Target, an SseB protein N-terminal domain-containing protein from Micrococcaceae: MTEQQGIDDTNPLNDLEEKLATGGQPDANPVDVILSFLNSEVYIISSDTVEGVDSQVEPLVLANADGDPVLAVFSHPSRVDQQYLEAAPNVLGTQGAAIIANLGDELGMVINPGAAYGFEINPEGVANIRRDFKRADEQ

Starting design, a 74-residue minibinder: QYFLDFFKNLKDDEYISLLYIYSKDEEKMKKILKKLKEKIEEFLKENPDFESRIDYKREDGWPKFLIVIRKKKQ

The two are predicted to dock like this:
């Protein structure tokens, strides 16, 4: 019997995870993942919390395989590995569209690092999402 | 250093959900919500074109706040 550390035996918990289950395959069209992400509640983690409308929160940022910075984003709080919670114990949720709007030109993102339903978007990908799906929202 | 500002550049349809999942300490979460409500009220006094809605619930044993600040429709 093959043991899995919560990857292949984990059922999707929401629409975003259902899309990630198919969108992680080589022949998948990522548009469904992106659309679901923009419309889903997603989570970041931090040692900070929101105490007012002008609060700034420093989120957990990781280095990807190329050493580039990526914002750690989670599709559900249960996907946060315990090791991250030791350094960044506050889990903060928002709509995925707000994450895309907040990211600058320098930061990519990774959904579910080290867990089931992982997905990475480089900084150019984030910029393209912000440009292309802003026009879609106007309809 | 990278920072997120959940309320920056608010639009009429922009939504912010705020969920605290920390040690399942509901009393701590309620104190944070009370403080945040006070700051939101201060913001709304200074920015009358905006409105807010705050919901609290427990979901699967986790405290969850839903906080929305948006521009009023004109």
């Amino acid at each position: 019997m093959t043991e899995q550390q919560g990857i292949d035996d984990t059922n999707p918990l929401n629409d975003l995870e259902e899309k990630l289950a198919t969108g992680g395959q080589p022949d998948a069209n990522p548009v469904d993942v992106i659309l679901s992400f923009l419309n889903s509640e997603v989570y970041i983690i931090s040692s900070d919390t929101v105490e007012g409308v002008d609060s700034q929160v420093e989120p957990l940022v990781l280095a990807n395989a190329d050493g580039d910075p990526v914002l750690a984003v989670f599709s559900h709080p249960s996907r946060v590995d315990q090791q991250y919670l030791e350094a960044a114990p506050n889990v903060l949720g928002t709509q995925g569209a707000a994450i895309i709007a907040n990211l600058g030109d320098e930061l990519g993102m990774v959904i579910n690092p080290g867990a089931a339903y992982g997905f990475e978007i480089n900084p150019e990908g984030v910029a393209n999402i912000r440009r292309d799906f802003k026009r879609a929202d106007e309809q | 250093q990278y920072f997120l500002d959940f309320f920056k550049n608010l639009k009429d349809d922009e939504y912010i959900s705020l969920l605290y999942i920390y040690s399942k300490d509901e009393e701590k979460m309620k104190k944070i919500l009370k403080k945040l409500k006070e700051k939101i009220e201060e913001f709304l006094k200074e920015n009358p074109d905006f409105e807010s809605r705050i919901d609290y619930k427990r979901e699967d044993g986790w405290p969850k706040f839903l906080i929305v600040i948006r521009k009023k429709k004109q």

The site combines target strands, including Glu41 to Ile44 and Asn90 to Gln95, with a loop from Thr49 to Pro59. The binder's N-terminal loop lays Tyr2, Leu4 and Phe6 against largely hydrophobic surface, and its helix runs along the target loop. Binder Lys35 and Lys64 form salt bridges with target Glu51 and Glu41, respectively. All structures and outcomes here are computed estimates, not measurements.

## Round 1: position 20

Swapping binder tyrosine 20 to arginine is predicted to destabilize the complex. The tyrosine, in the first strand, only grazes target Val91 and Leu92. The variant cannot be placed reliably, so contacts do not explain the loss.

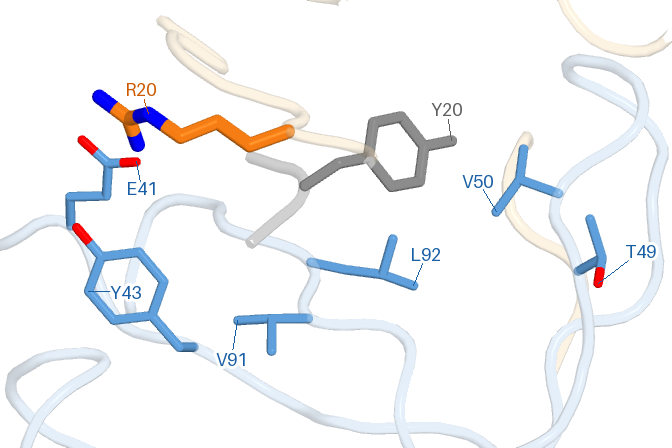
Tyrosine 20 to arginine near target Val91 and Leu92, with the old side chain gray, the new one orange and target residues blue. In every panel, a dashed line is a polar contact in that particular model; some don't hold up in repeat predictions, and the text doesn't count them.

## Round 2: position 22

Changing binder tyrosine 22 to leucine ranks better than the start. The tyrosine just brushes target Pro89, whereas leucine rests against target Tyr43 and Val91 and forms a backbone hydrogen bond with Val91. The smaller side chain may let the binder and target strands pair. The swap is kept.

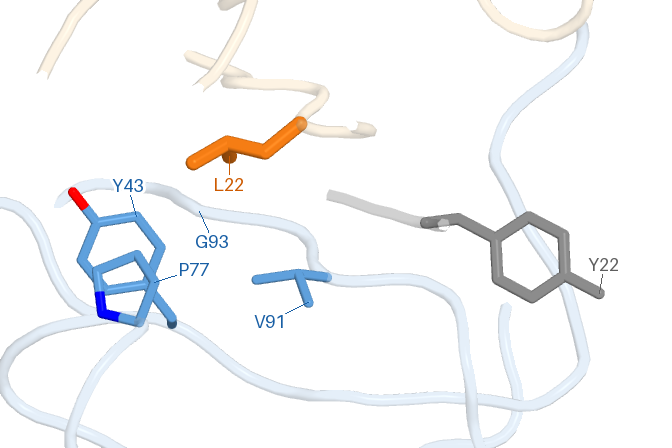
Tyrosine 22 to leucine near target Tyr43 and Val91, with the old binder overlaid on the new pose.

## Round 3: position 35

In the binder's helix, lysine 35 to arginine is computed to be strongly unfavorable. Lysine lies against target Glu51 and pairs with its charge. Arginine is also positive, but the variant has no dependable pose to show what changes.

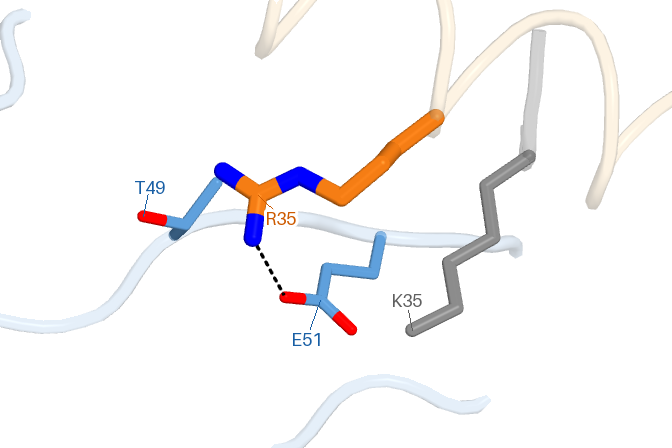
Lysine 35 to arginine beside target Thr49 and Glu51.

## Round 4: positions 8, 18 and 20

Together, binder lysine 8 to glutamate, leucine 18 to isoleucine and tyrosine 20 to histidine rank far worse. In the best design so far, Lys8 hardly reaches the target, while Leu18 and Tyr20 hydrogen-bond through their backbones to target Thr94 and Gly93. Strand pairing may suffer, but the new pose is uncertain and no swap can be singled out.

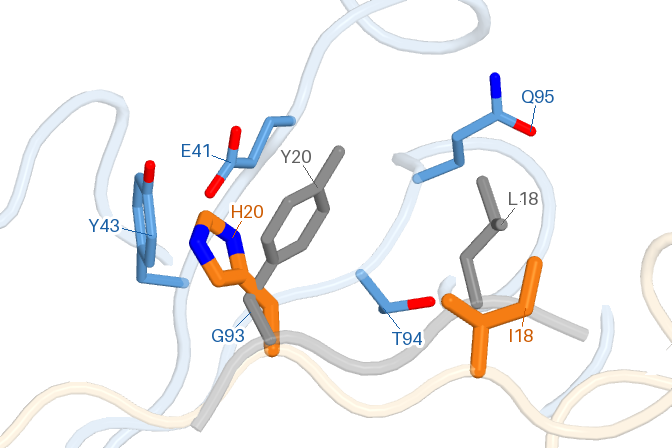
Tyrosine 20 to histidine and leucine 18 to isoleucine, overlaid on the earlier pose near target Gly93 and Thr94.

## Round 5: positions 5 and 32

With binder aspartate 5 to asparagine and isoleucine 32 to asparagine, the modelled interaction gets stronger. Loop position 5 trades a backbone hydrogen bond to target Asn102 for glancing contacts. In the helix, Asn32 stays against target Thr49 and adds a hydrogen bond to the backbone of target Val50, which an isoleucine side chain cannot offer. Either swap could be responsible, and both carry forward.

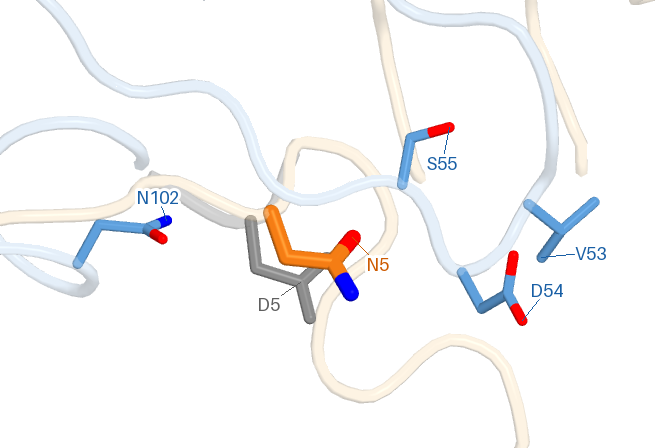
Aspartate 5 to asparagine near target Asp54, Ser55 and Asn102.

## Round 6: position 20

On this new background, binder tyrosine 20 to arginine is predicted to be deleterious. Arginine keeps the backbone bond to target Gly93 and gains a salt bridge with target Glu41, but loses the ring's packing against Gly93 and Thr94. Binder Leu18 and Trp62 also lose contact with target Gln95 and Pro77, respectively. Here the lost packing seems to outweigh the charge pair.

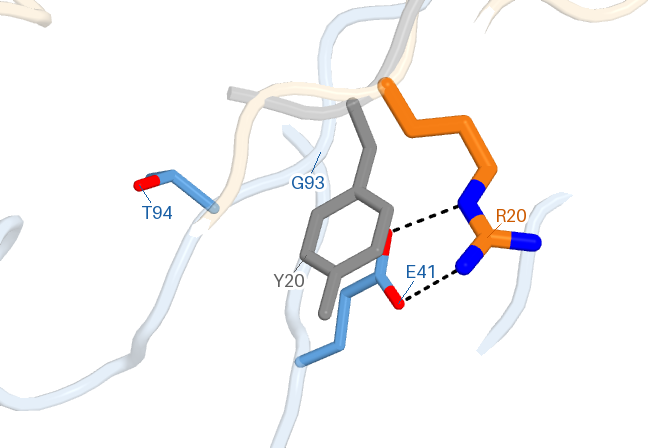
Tyrosine 20 to arginine with target Glu41, Gly93 and Thr94.

## Round 7: positions 4, 10 and 43

Combining binder leucine 4 to glutamate, leucine 10 to isoleucine and phenylalanine 43 to leucine is predicted to destabilize the complex greatly. Leu4 normally nestles against target Ile44 and Pro59, while Leu10 and Phe43 meet target Val53. Burying a charge at position 4 is a plausible cost, though no trustworthy pose emerges and the swaps are not separated.

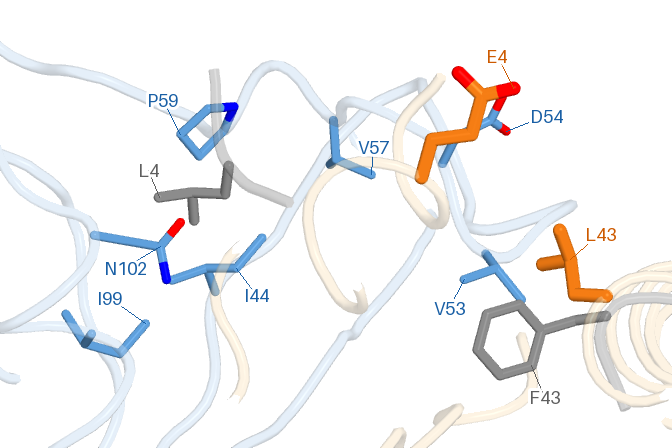
Leucine 4 to glutamate and phenylalanine 43 to leucine, overlaid on the earlier pose near target Ile44, Val53 and Pro59.

## Round 8: position 6

Binder phenylalanine 6 to leucine ranks far worse. The ring reaches from the N-terminal loop into a pocket of target Ile44, Val50, Val57, Leu92 and Thr94. The variant's placement is unresolved, but leucine is probably too small to fill that space.

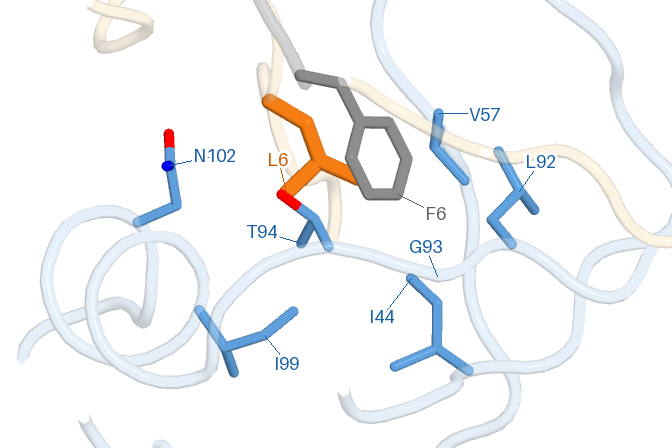
Phenylalanine 6 to leucine among target Ile44, Val57 and Leu92.

## Round 9: positions 6, 18 and 21

The binder swaps phenylalanine 6 to glutamate, leucine 18 to phenylalanine and isoleucine 21 to arginine are computed to be highly unfavorable together. Phe6 and Ile21 both touch target Leu92, and Leu18 touches target Gln95. Charges likely suit the nonpolar surface around Leu92 poorly, although there is no reliable pose to help apportion the loss.

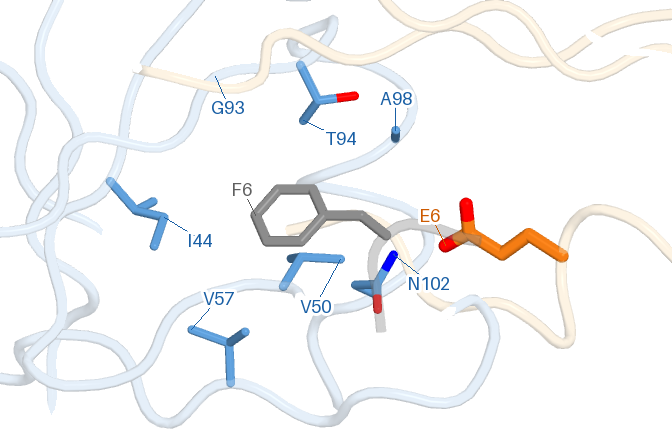
Phenylalanine 6 to glutamate, overlaid on the earlier pose near target Ile44, Val50 and Val57.

## Round 10: position 64

With lysine 64 to leucine in the binder's third strand, the modelled interaction gets much weaker. Leucine cannot replace the salt bridge to target Glu41, which may be why the variant finds no convincing placement.

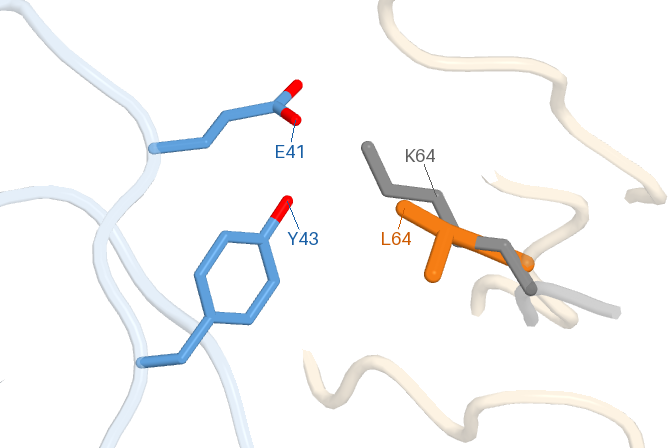
Lysine 64 to leucine, overlaid on the earlier pose near target Glu41 and Tyr43.

## Round 11: position 23

Binder serine 23 to asparagine is predicted to be strongly beneficial. Serine has no lasting target contact, while the longer amide hydrogen-bonds to target Asn90, plausibly securing this end of the first strand. Binder Leu18 and Leu36 lose packing with target Gln95 and Val50, respectively, but the swap is kept.

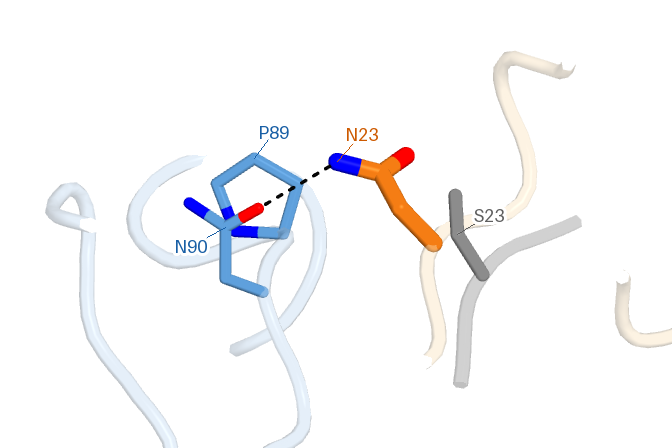
Serine 23 to asparagine beside target Pro89 and Asn90.

## Round 12: positions 2 and 35

Pairing binder tyrosine 2 to arginine with lysine 35 to arginine ranks far worse than the best design so far. Tyr2 covers target Val61, Pro69 and Leu107, of which arginine retains only Val61. Arg35 preserves the salt bridge to target Glu51, but nearby binder Asn32 loses its hydrogen bonds to target Thr49 and Val50. Either region could account for the drop.

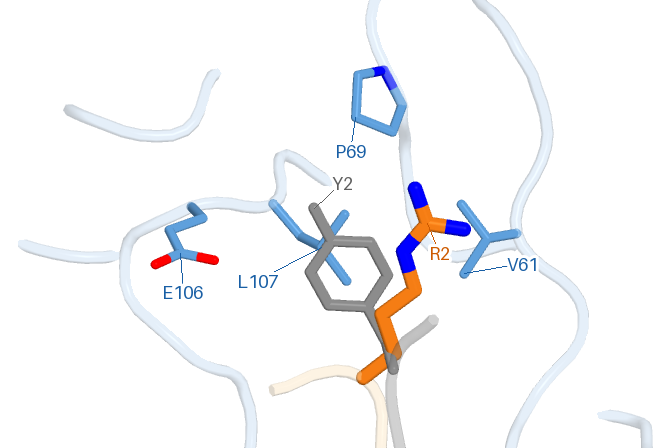
Tyrosine 2 to arginine near target Val61, Pro69 and Leu107.

## Round 13: position 35

Changing binder lysine 35 to histidine is predicted to be severely deleterious. Histidine, shorter and mostly uncharged, still touches target Glu51 but forms no salt bridge, and binder Asn32 loses its hydrogen bond to target Thr49. Together these losses may loosen the helix from the target loop.

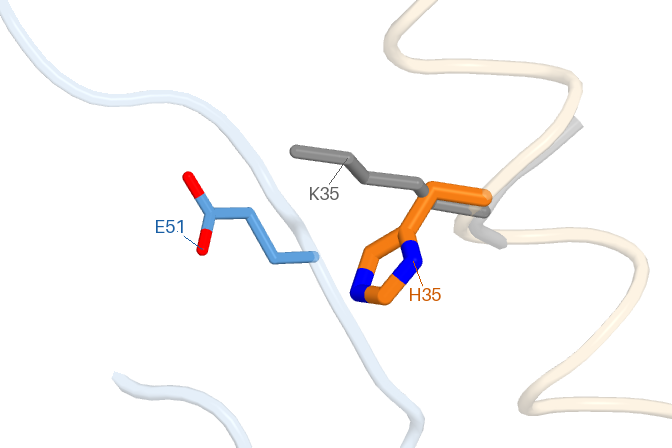
Lysine 35 to histidine beside target Glu51.

## Round 14: position 6

Retried on the best design so far, binder phenylalanine 6 to leucine is computed to be very unfavorable. Leucine only skims the target and the binder shifts, with its Leu4 leaving target Ile44 and its Leu18 losing the bond to target Thr94. This suggests that the ring positions the wider interface.

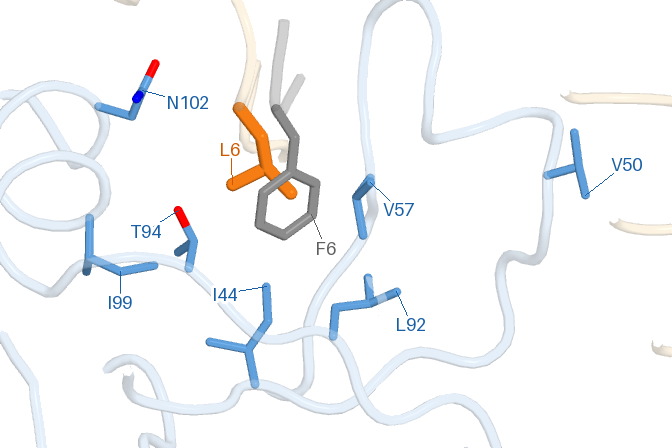
Phenylalanine 6 to leucine with target Ile44, Val57, Ile99 and Asn102.

## Round 15: positions 18, 20 and 35

Binder leucine 18 to tryptophan, tyrosine 20 to arginine and lysine 35 to arginine are jointly predicted to stabilize the complex. Trp18 keeps the backbone bond to target Thr94 and spreads over target Glu41, Thr94 and Gln95. Arg20 replaces a hydrogen bond to Glu41 with a salt bridge, while Arg35 touches target Glu51 without the former charge pairing. Each arginine ranks lower alone on earlier backgrounds, so tryptophan may drive the gain, but no variant isolates it. All three are kept.

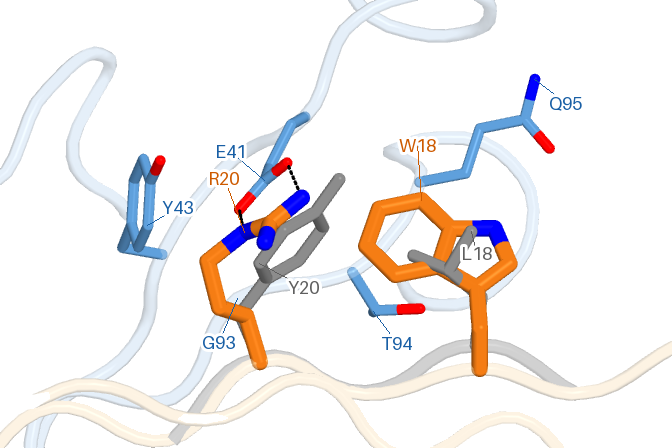
Tyrosine 20 to arginine and leucine 18 to tryptophan near target Glu41, Thr94 and Gln95.

## Round 16: positions 6, 18 and 23

With binder phenylalanine 6 to tyrosine, tryptophan 18 to tyrosine and asparagine 23 to glutamine, the modelled interaction gets far weaker. The swaps add a hydroxyl to the pocket-filling ring, shrink the ring over target Gln95 and lengthen the amide at target Asn90. Any could hurt, and the pose is too uncertain to say which.

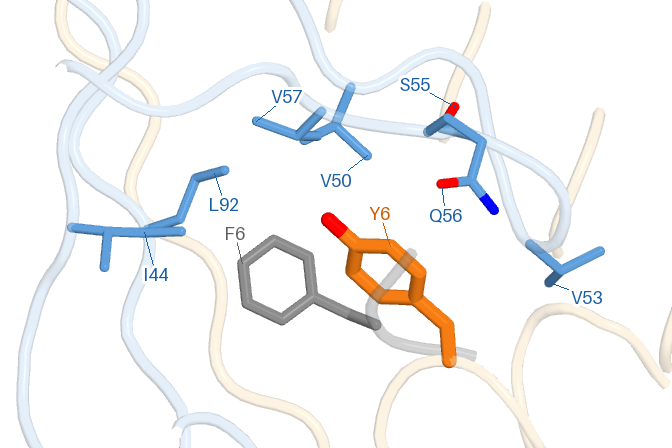
Phenylalanine 6 to tyrosine among target Ile44, Val50, Val57 and Leu92.

## The final design

The best design overall comes from round 15 and ranks far better than the start: QYFLNFFKNLKDDEYISWLRILNKDEEKMKKNLKRLKEKIEEFLKENPDFESRIDYKREDGWPKFLIVIRKKKQ

It carries the new residues Asn5, Trp18, Arg20, Leu22, Asn23, Asn32 and Arg35, and its interface is predicted with confidence.

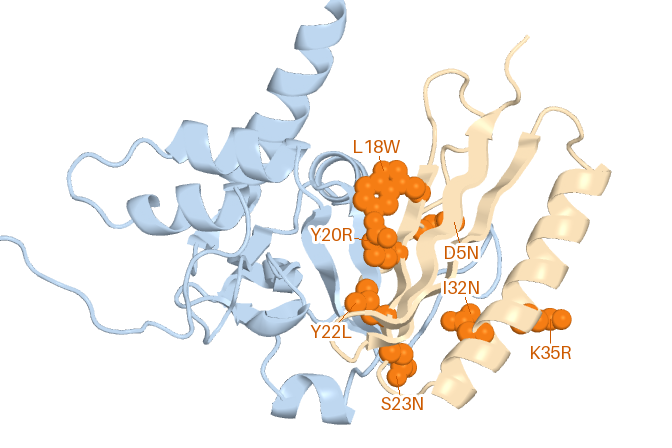
The final complex, with the target pale blue, the binder pale orange and side chains that differ from the start as orange spheres.

## What this target wants

The predictions favor a hydrophobic binder loop, with Phe6 in the target pocket and Tyr2 and Leu4 covering nearby nonpolar surface. They also favor a strand paired with target Val91 and Gly93, carrying a compact leucine at 22 and an asparagine at 23 that reaches target Asn90. A broad aromatic at binder position 18 and a hydrogen-bonding amide at 32 are supported only in combinations.

Positive side chains near target Glu41 and Glu51 appear useful, but charge alone does not explain the rankings. Binder Lys64 is preferred to leucine, although its salt bridge is not among the final contacts. Lysine at 35 outranks both single replacements, and arginines at 20 and 35 feature in a gain only alongside Trp18. The predictions argue against shrinking binder Phe6 and, less directly, against putting charges at its hydrophobic partners in the interface, binder positions 2, 4 and 21, or at position 6 itself.